# Designing a minibinder for ClpS

The target is the ATP-dependent Clp protease adapter protein ClpS from Rhizobiaceae.

Target sequence: MAGDTTLTPKTTTKPKLERPKLYKVMLVNDDYTPREFVTMVLKAVFRMSEDTGRRVMMTAHQMGVAVVVVCTKDIAETKATEAIDLAKEAGFPLMFTTEPEE

Starting binder: MDEERLRERVEEFRKTPGLRAFLVFLRLGVSQGESVEQMVSHVRGFARDESYSEEDKRKVREAIRVIQRFADTRGDEAVLSFLRDLFREFRRER

A model of the two together, with the target as the first chain:
């Protein structure tokens, strides 16, 4: 089985454009923010239905965190900040974080 | 009357730091298209939290009564439209 000399021309292509790096927005469970408030924020900021918002809220309760949305970095940071600011206005420690989807 | 009373109740939430959560609940409920019944239910359930003083709970109950009376006399859409306009007004004052 000597000498595989298959000469395959290296395809000359323009550099592949990488897609924008995606980020997760994570809902972090806490013991002080009422469940109804968490659900309302998920609906208002992240456009979830009532059912989806409750399921995400319960996932965070059960697992400690839940993925809310995956999007570009700028959008993720903007939405997380909006949600955190609503919580601050209401007097709750509710936290959303962003992290790369890798 | 109904509009004046509701404005007074909402202004009280706006000016009282411990009651701002209820302002946020009402504002989000209007923006999300909740019915008056849904909004009242959320506010009432939230007010059961033991961290609120009896005075604060009384203020919330009074706001609920005003909202419900307004809806009874003028219909749900009148309440929602008034709140929508009021929150738009608050935004311009900032």
């Amino acid at each position: 089985m000597a000498g595989d000399t298959t000469l395959t021309p290296k395809t000359t292509t323009k550099p592949k454009l990488e897609r924008p790096k995606l980020y997760k927005v994570m809902l972090v469970n806490d013991d002080y923010t009422p469940r109804e408030f968490v659900t309302m924020v998920l609906k208002a900021v992240f456009r979830m239905s009532e059912d989806t918002g409750r399921r995400v809220m319960m996932t965070a309760h059960q697992m400690g965190v839940a993925v809310v949305v995956v999007c570009t970095k700028d959008i993720a940071e903007t939405k997380a900040t909006e949600a955190i600011d609503l919580a601050k206005e209401a007097g709750f420690p509710l936290m959303f974080t962003t992290e790369p989807e890798e | 009357m109904d509009e004046e009373r509701l404005r007074e109740r909402v202004e009280e939430f706006r000016k009282t730091p411990g009651l701002r959560a209820f302002l946020v609940f009402l504002r989000l409920g209007v923006s999300q298209g909740e019915s008056v019944e849904q909004m009242v239910s959320h506010v009432r359930g939230f007010a059961r939290d033991e961290s609120y003083s009896e005075e604060d709970k009384r203020k919330v109950r009074e706001a609920i009564r005003v909202i419900q009376r307004f809806a009874d006399t003028r219909g749900d859409e009148a309440v929602l439209s008034f709140l929508r306009d009021l929150f738009r007004e608050f935004r311009r004052e900032r």

Every structure and binding outcome here comes from computation, not from experiment.

## Helix 2 and the loop after helix 3

Q: Round 1 combines Arg20Phe, Arg27Lys and Leu28Ile. In the binder, Arg20 grazes target Glu89 and Ala90, Arg27 forms a salt bridge with target Glu89, and Leu28 rests against target Met40, Ala44 and Leu86. True or false: the variant and the starting design are predicted to bind about equally?

A: False; predicted binding is far worse. No reliable bound arrangement emerges, and no single substitution can be blamed. The starting design remains the parent, the best design so far.

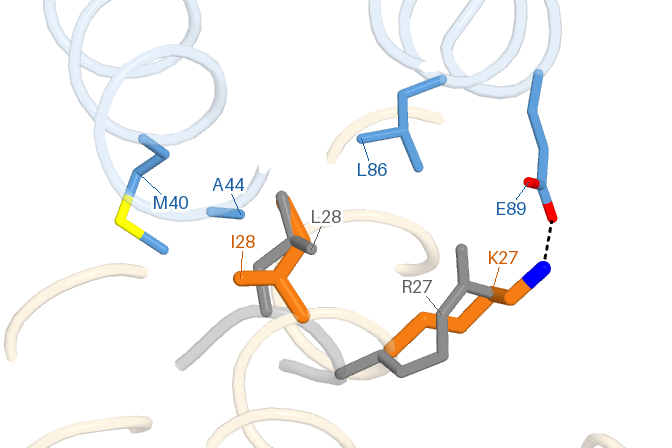
Leu28Ile and Arg27Lys near target Met40, Ala44, Leu86 and Glu89, with old side chains gray, new ones orange and target residues blue. Dashes in these pictures mark polar contacts in a single prediction; a bond that most other predictions lack is treated as absent in the text.

Q: Binder Val24 sits against target Phe37, Glu89 and Ala90. What verdict describes the predicted effect of Val24Tyr in round 2?

A: Decline, and a large one. The binder cannot be placed with confidence, perhaps because tyrosine's ring overfills a space suited to valine.

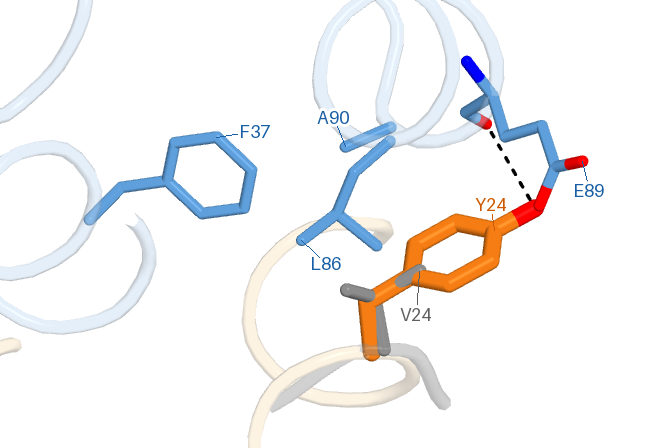
Val24Tyr near target Phe37, Leu86, Glu89 and Ala90.

Q: Binder Glu50, in the loop, has no lasting contact with the target. Does Glu50Met in round 3 leave predicted affinity unchanged?

A: No, predicted affinity increases, and this variant becomes the parent. Met50 lies against target Pro34 and Phe92, a nonpolar patch that probably suits methionine better than charged glutamate. Binder His42 also gains hydrogen bonds to target Glu36 and Lys43, although binder Asp49 nears the like-charged target Glu36.

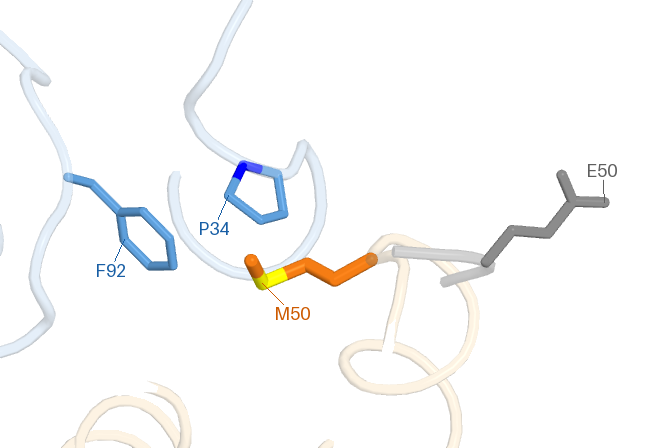
Glu50Met near target Pro34 and Phe92, with the old binder overlaid on the new pose.

Q: Binder Leu28 touches target Met40, Ala44 and Leu86. How would Leu28Ile alone, in round 4, change the interaction?

A: It is predicted to weaken it. Ile28 keeps target Met40 and Ala44 but misses Leu86. Both new His42 hydrogen bonds disappear, as does binder Glu34's salt bridge to target Lys43. Isoleucine branches nearer the backbone, so shape probably matters here as well as hydrophobicity.

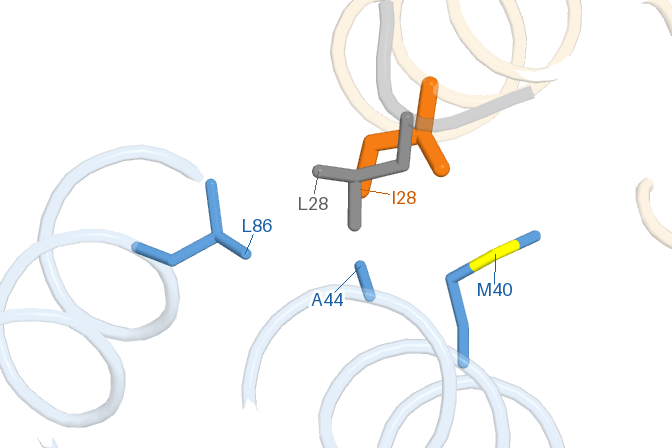
Leu28Ile near target Met40, Ala44 and Leu86.

## Across helices 2 and 3

Q: Round 5 combines Gln32Tyr, Phe46Arg and Met50Lys. Binder Gln32 touches target Ala44, while binder Phe46 and Met50 share target Pro34 and Phe92, with Phe46 also reaching target Glu36. True or false: variant and parent are predicted to bind about equally?

A: False; modelled binding is much worse, with no dependable complex. Two positive charges on a nonpolar patch are a plausible cause, but this round cannot separate the substitutions.

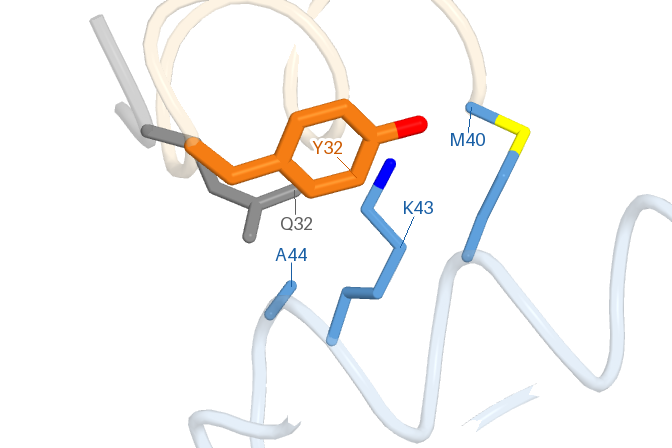
Gln32Tyr near target Met40, Lys43 and Ala44.

Q: Binder Phe25, on helix 2, lies against target Glu36, Phe37 and Met40. What is the predicted consequence of Phe25His in round 6?

A: Decline, a steep one. The binder finds no convincing position. The smaller, more polar histidine ring probably matches target Phe37 and Met40 poorly.

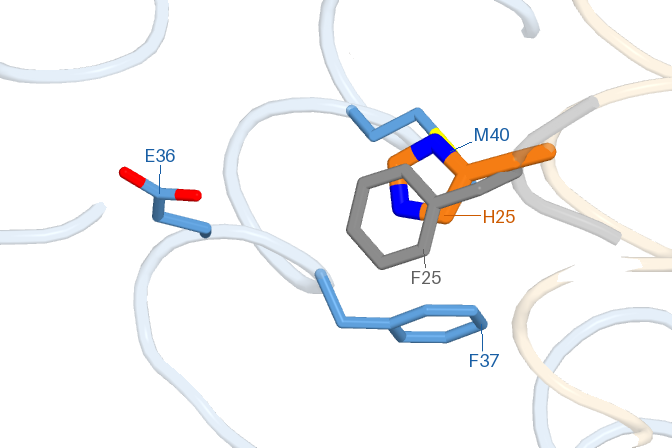
Phe25His near target Glu36, Phe37 and Met40.

Q: Binder Phe46, on helix 3, contacts target Pro34, Glu36 and Phe92. Does Phe46Arg alone, in round 7, leave predicted affinity unchanged?

A: No, predicted affinity drops sharply. Arg46 keeps only target Phe92. Binder Leu28 loses target Ala44, and binder Glu34 and His42 both lose target Lys43. A flexible, charged side chain apparently cannot replace the ring on this nonpolar surface.

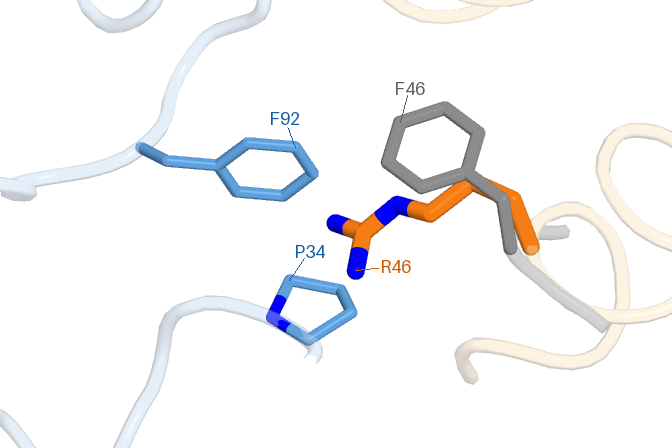
Phe46Arg near target Pro34 and Phe92, with the old binder overlaid on the new pose.

Q: Round 8 combines Gln32Ile, Val43Leu and Asp85Gly. Binder Gln32 touches target Ala44, while binder Val43 (helix 3) and Asp85 (helix 5) make no consistent target contact. How would these substitutions change the interaction?

A: They are predicted to strengthen it greatly, and all three enter the parent. Ile32 meets target Lys43 and Ala44, plausibly covering their nonpolar carbons, while Leu43 and Gly85 stay off the interface. Binder Arg20 and Ala21 settle against target Glu89 and Ala90 respectively, though binder Glu34 approaches the like-charged target Glu50. This round alone cannot assign the credit.

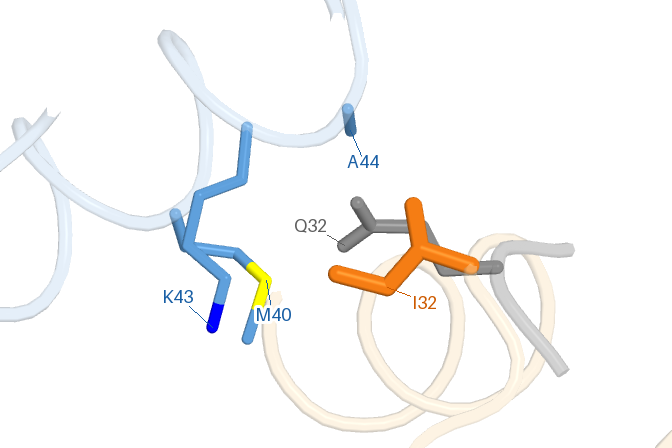
Gln32Ile near target Met40, Lys43 and Ala44.

Q: Binder Ala21, on helix 2, touches target Ala90 and Phe92. True or false: round 9's Ala21Met variant and the parent are predicted to bind about equally?

A: False; predicted binding is far worse. Met21 keeps both partners, and binder Arg20 loses target Glu89. Binder Ile32 and His42 gain target Met40, and His42 hydrogen-bonds to target Glu36. These contacts do not clearly explain the loss, though extra bulk may shift the binder.

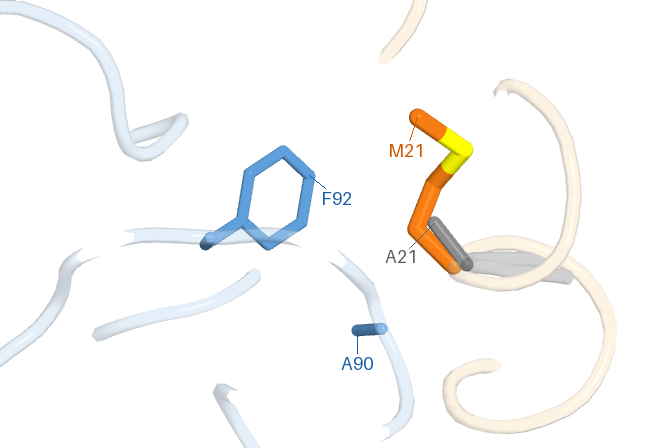
Ala21Met near target Ala90 and Phe92.

Q: Binder Phe46 now rests on target Pro34, Phe37 and Phe92. Which word sums up the predicted effect of Phe46Tyr in round 10?

A: Decline. Tyr46 keeps target Pro34 and Phe92 but loses Phe37, while binder His42 gains target Glu36 and Met40. The added hydroxyl probably sits poorly among nonpolar neighbours.

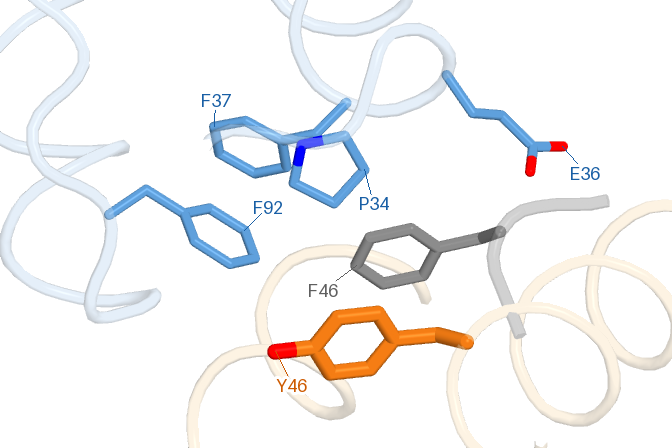
Phe46Tyr near target Pro34, Glu36, Phe37 and Phe92.

Q: Round 11 combines Phe25Tyr, Gly29Leu and Phe46Leu. In the binder, Phe25 contacts target Glu36, Phe37 and Met40, Gly29 brushes target Met40, and Phe46 contacts target Pro34, Phe37 and Phe92. Is predicted affinity left unchanged?

A: No, predicted affinity drops. Tyr25 keeps its partners and adds hydrogen bonds to target Glu36, including its backbone, and Leu29 presses on target Met40. However, Leu46 retains only target Pro34, and binder Ala21 loses target Ala90. Lost aromatic packing may outweigh the gains, but no substitution is isolated.

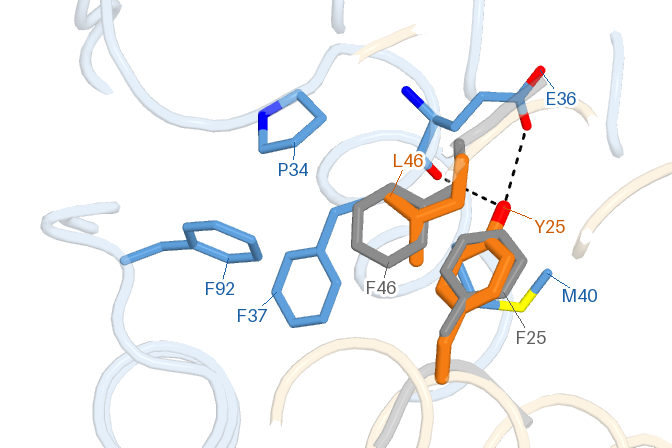
Phe25Tyr and Phe46Leu near target Pro34, Glu36, Phe37, Met40 and Phe92.

Q: Binder Ile32 lies against target Lys43 and Ala44. How would Ile32Gln in round 12 change the interaction?

A: It is expected to weaken it greatly. Gln32 touches the same residues, but binder Arg20 loses target Glu89 and binder Phe46 loses target Phe37. Since round 8's other substitutions remain, this reversal shows that isoleucine itself matters, probably because it buries more favorably than a polar amide.

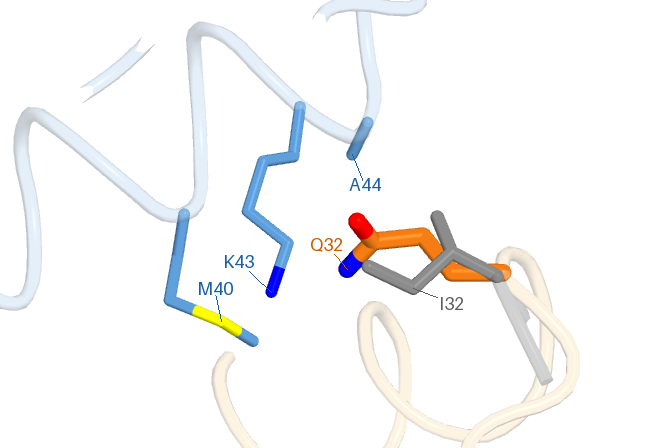
Ile32Gln near target Met40, Lys43 and Ala44.

Q: Binder Phe25 covers target Glu36, Phe37 and Met40. True or false: round 13's Phe25Asn variant and the parent are predicted to bind about equally?

A: False; modelled binding is worse. Asn25 only skims target Met40. Binder Arg20, Phe46 and Met50 lose target Glu89, Phe92 and Pro34 respectively, although binder His42 gains target Glu36 and Met40. As with histidine, a smaller polar group seems a poor substitute for the phenyl ring.

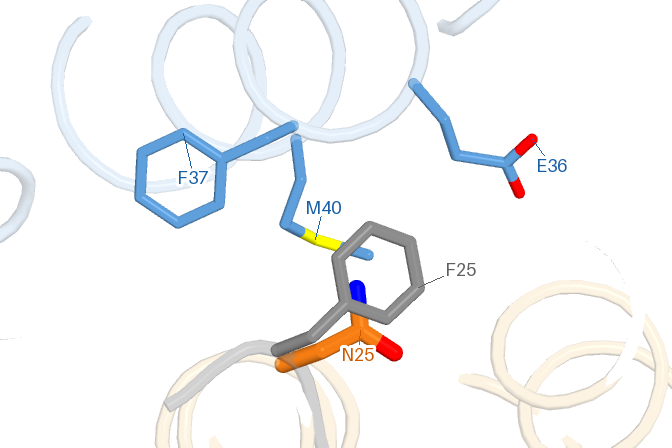
Phe25Asn near target Glu36, Phe37 and Met40.

Q: Round 14 combines Ala21Phe, Val24Met and Phe46Trp. In the binder, Ala21 touches target Ala90 and Phe92; Val24 touches target Phe37, Glu89 and Ala90; and Phe46 touches target Pro34, Phe37 and Phe92. What verdict describes the predicted consequence?

A: Decline, and a severe one. No trustworthy complex emerges. All three side chains grow, so crowding is plausible, though their separate effects are unknown.

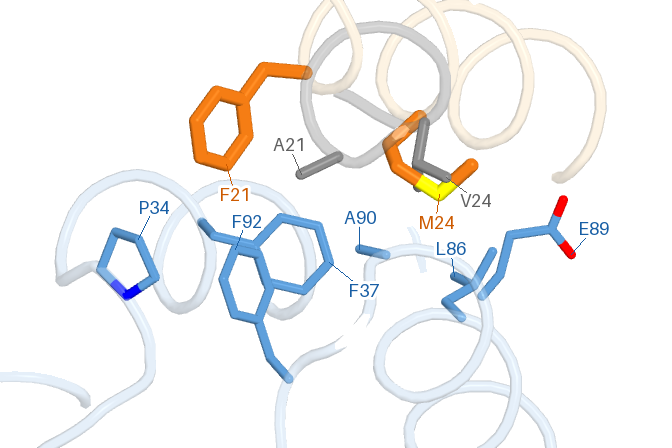
Val24Met and Ala21Phe near target Pro34, Phe37, Leu86, Glu89, Ala90 and Phe92.

## Charged positions on the two helices

Q: Binder Asp49, on helix 3, touches target Pro34. Does Asp49Glu in round 15 leave predicted affinity unchanged?

A: No, predicted affinity rises greatly, and Glu49 joins the parent. It contacts target Pro34 and Arg35 and hydrogen-bonds to the backbone of target Arg35 and Glu36, while binder Met50 loses target Pro34. Backbone NH groups at the start of a helix make good partners for a carboxylate, and glutamate's extra carbon probably supplies the reach.

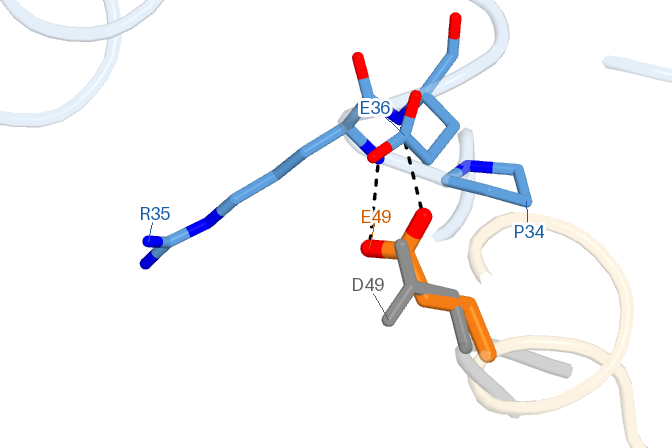
Asp49Glu near target Pro34, Arg35 and Glu36.

Q: Binder Glu49 touches target Pro34 and Arg35 and bonds to the backbone of target Arg35 and Glu36. How would Glu49Lys in round 16 change the interaction?

A: It is predicted to weaken it greatly. Lys49 merely grazes target Glu36, likely because its positive amine cannot accept those hydrogen bonds. Binder Phe46 loses target Glu36 and Phe37, and binder His42 trades a hydrogen bond to target Glu50 for contact with target Met40.

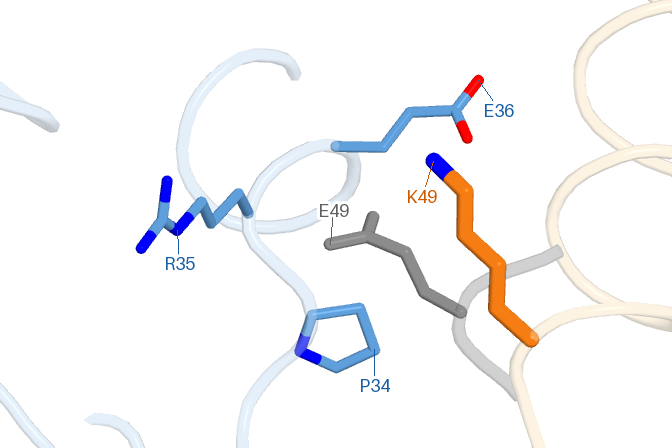
Glu49Lys near target Pro34, Arg35 and Glu36.

Q: Binder Arg27, on helix 2, forms a salt bridge with target Glu89. True or false: round 17's Arg27Asn variant and the parent are predicted to bind about equally?

A: True, predicted binding is about equal, and the parent keeps Arg27. Asn27 has no persistent target contact, suggesting that the bridge adds little, as is common when water competes for the charges.

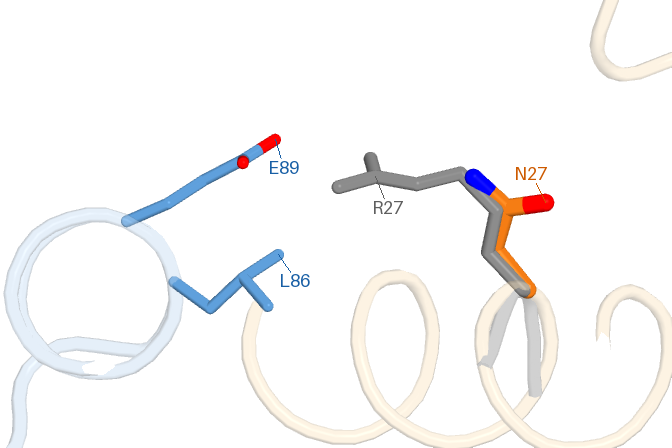
Arg27Asn near target Leu86 and Glu89.

## The whole interface

The best design, from round 15, carries Gln32Ile, Val43Leu, Asp49Glu, Glu50Met and Asp85Gly. It is predicted to bind far better than the start, with a confidently modelled interface.

Its sequence: MDEERLRERVEEFRKTPGLRAFLVFLRLGVSIGESVEQMVSHLRGFAREMSYSEEDKRKVREAIRVIQRFADTRGDEAVLSFLRGLFREFRRER

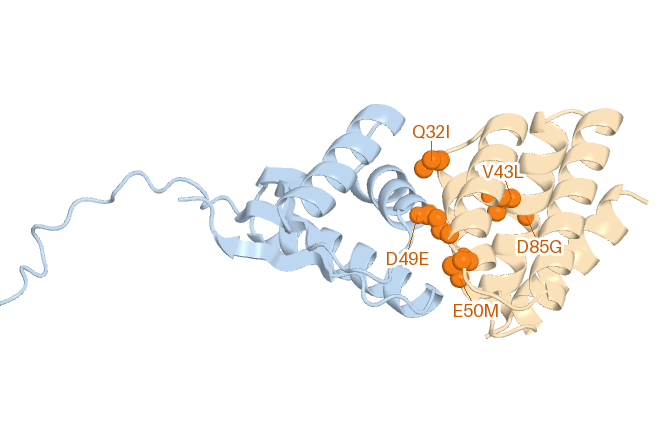
The final complex, with the target pale blue, the binder pale orange and side chains that differ from the start as orange spheres.

The predictions favor a closely fitted nonpolar face. On binder helix 2, that means small Ala21 and Val24 against target Ala90, Phe25 over target Phe37 and Met40, Leu28 reaching target Leu86, and Ile32 beside target Lys43 and Ala44. Binder Phe46 spans target Pro34, Phe37 and Phe92, and binder Met50 adds cover on Phe92.

Among polar contacts, they favor glutamate at binder position 49, bonded to the backbone of target Arg35 and Glu36. Binder Glu34 and His42 pair with target Lys43 and Glu50 respectively but are not tested directly, while binder Arg27's salt bridge appears dispensable.

The predictions argue against extra bulk at binder positions 21 and 24, smaller polar residues at 25, isoleucine at 28, glutamine at 32, a hydroxyl or positive charge at 46, and lysine at 49.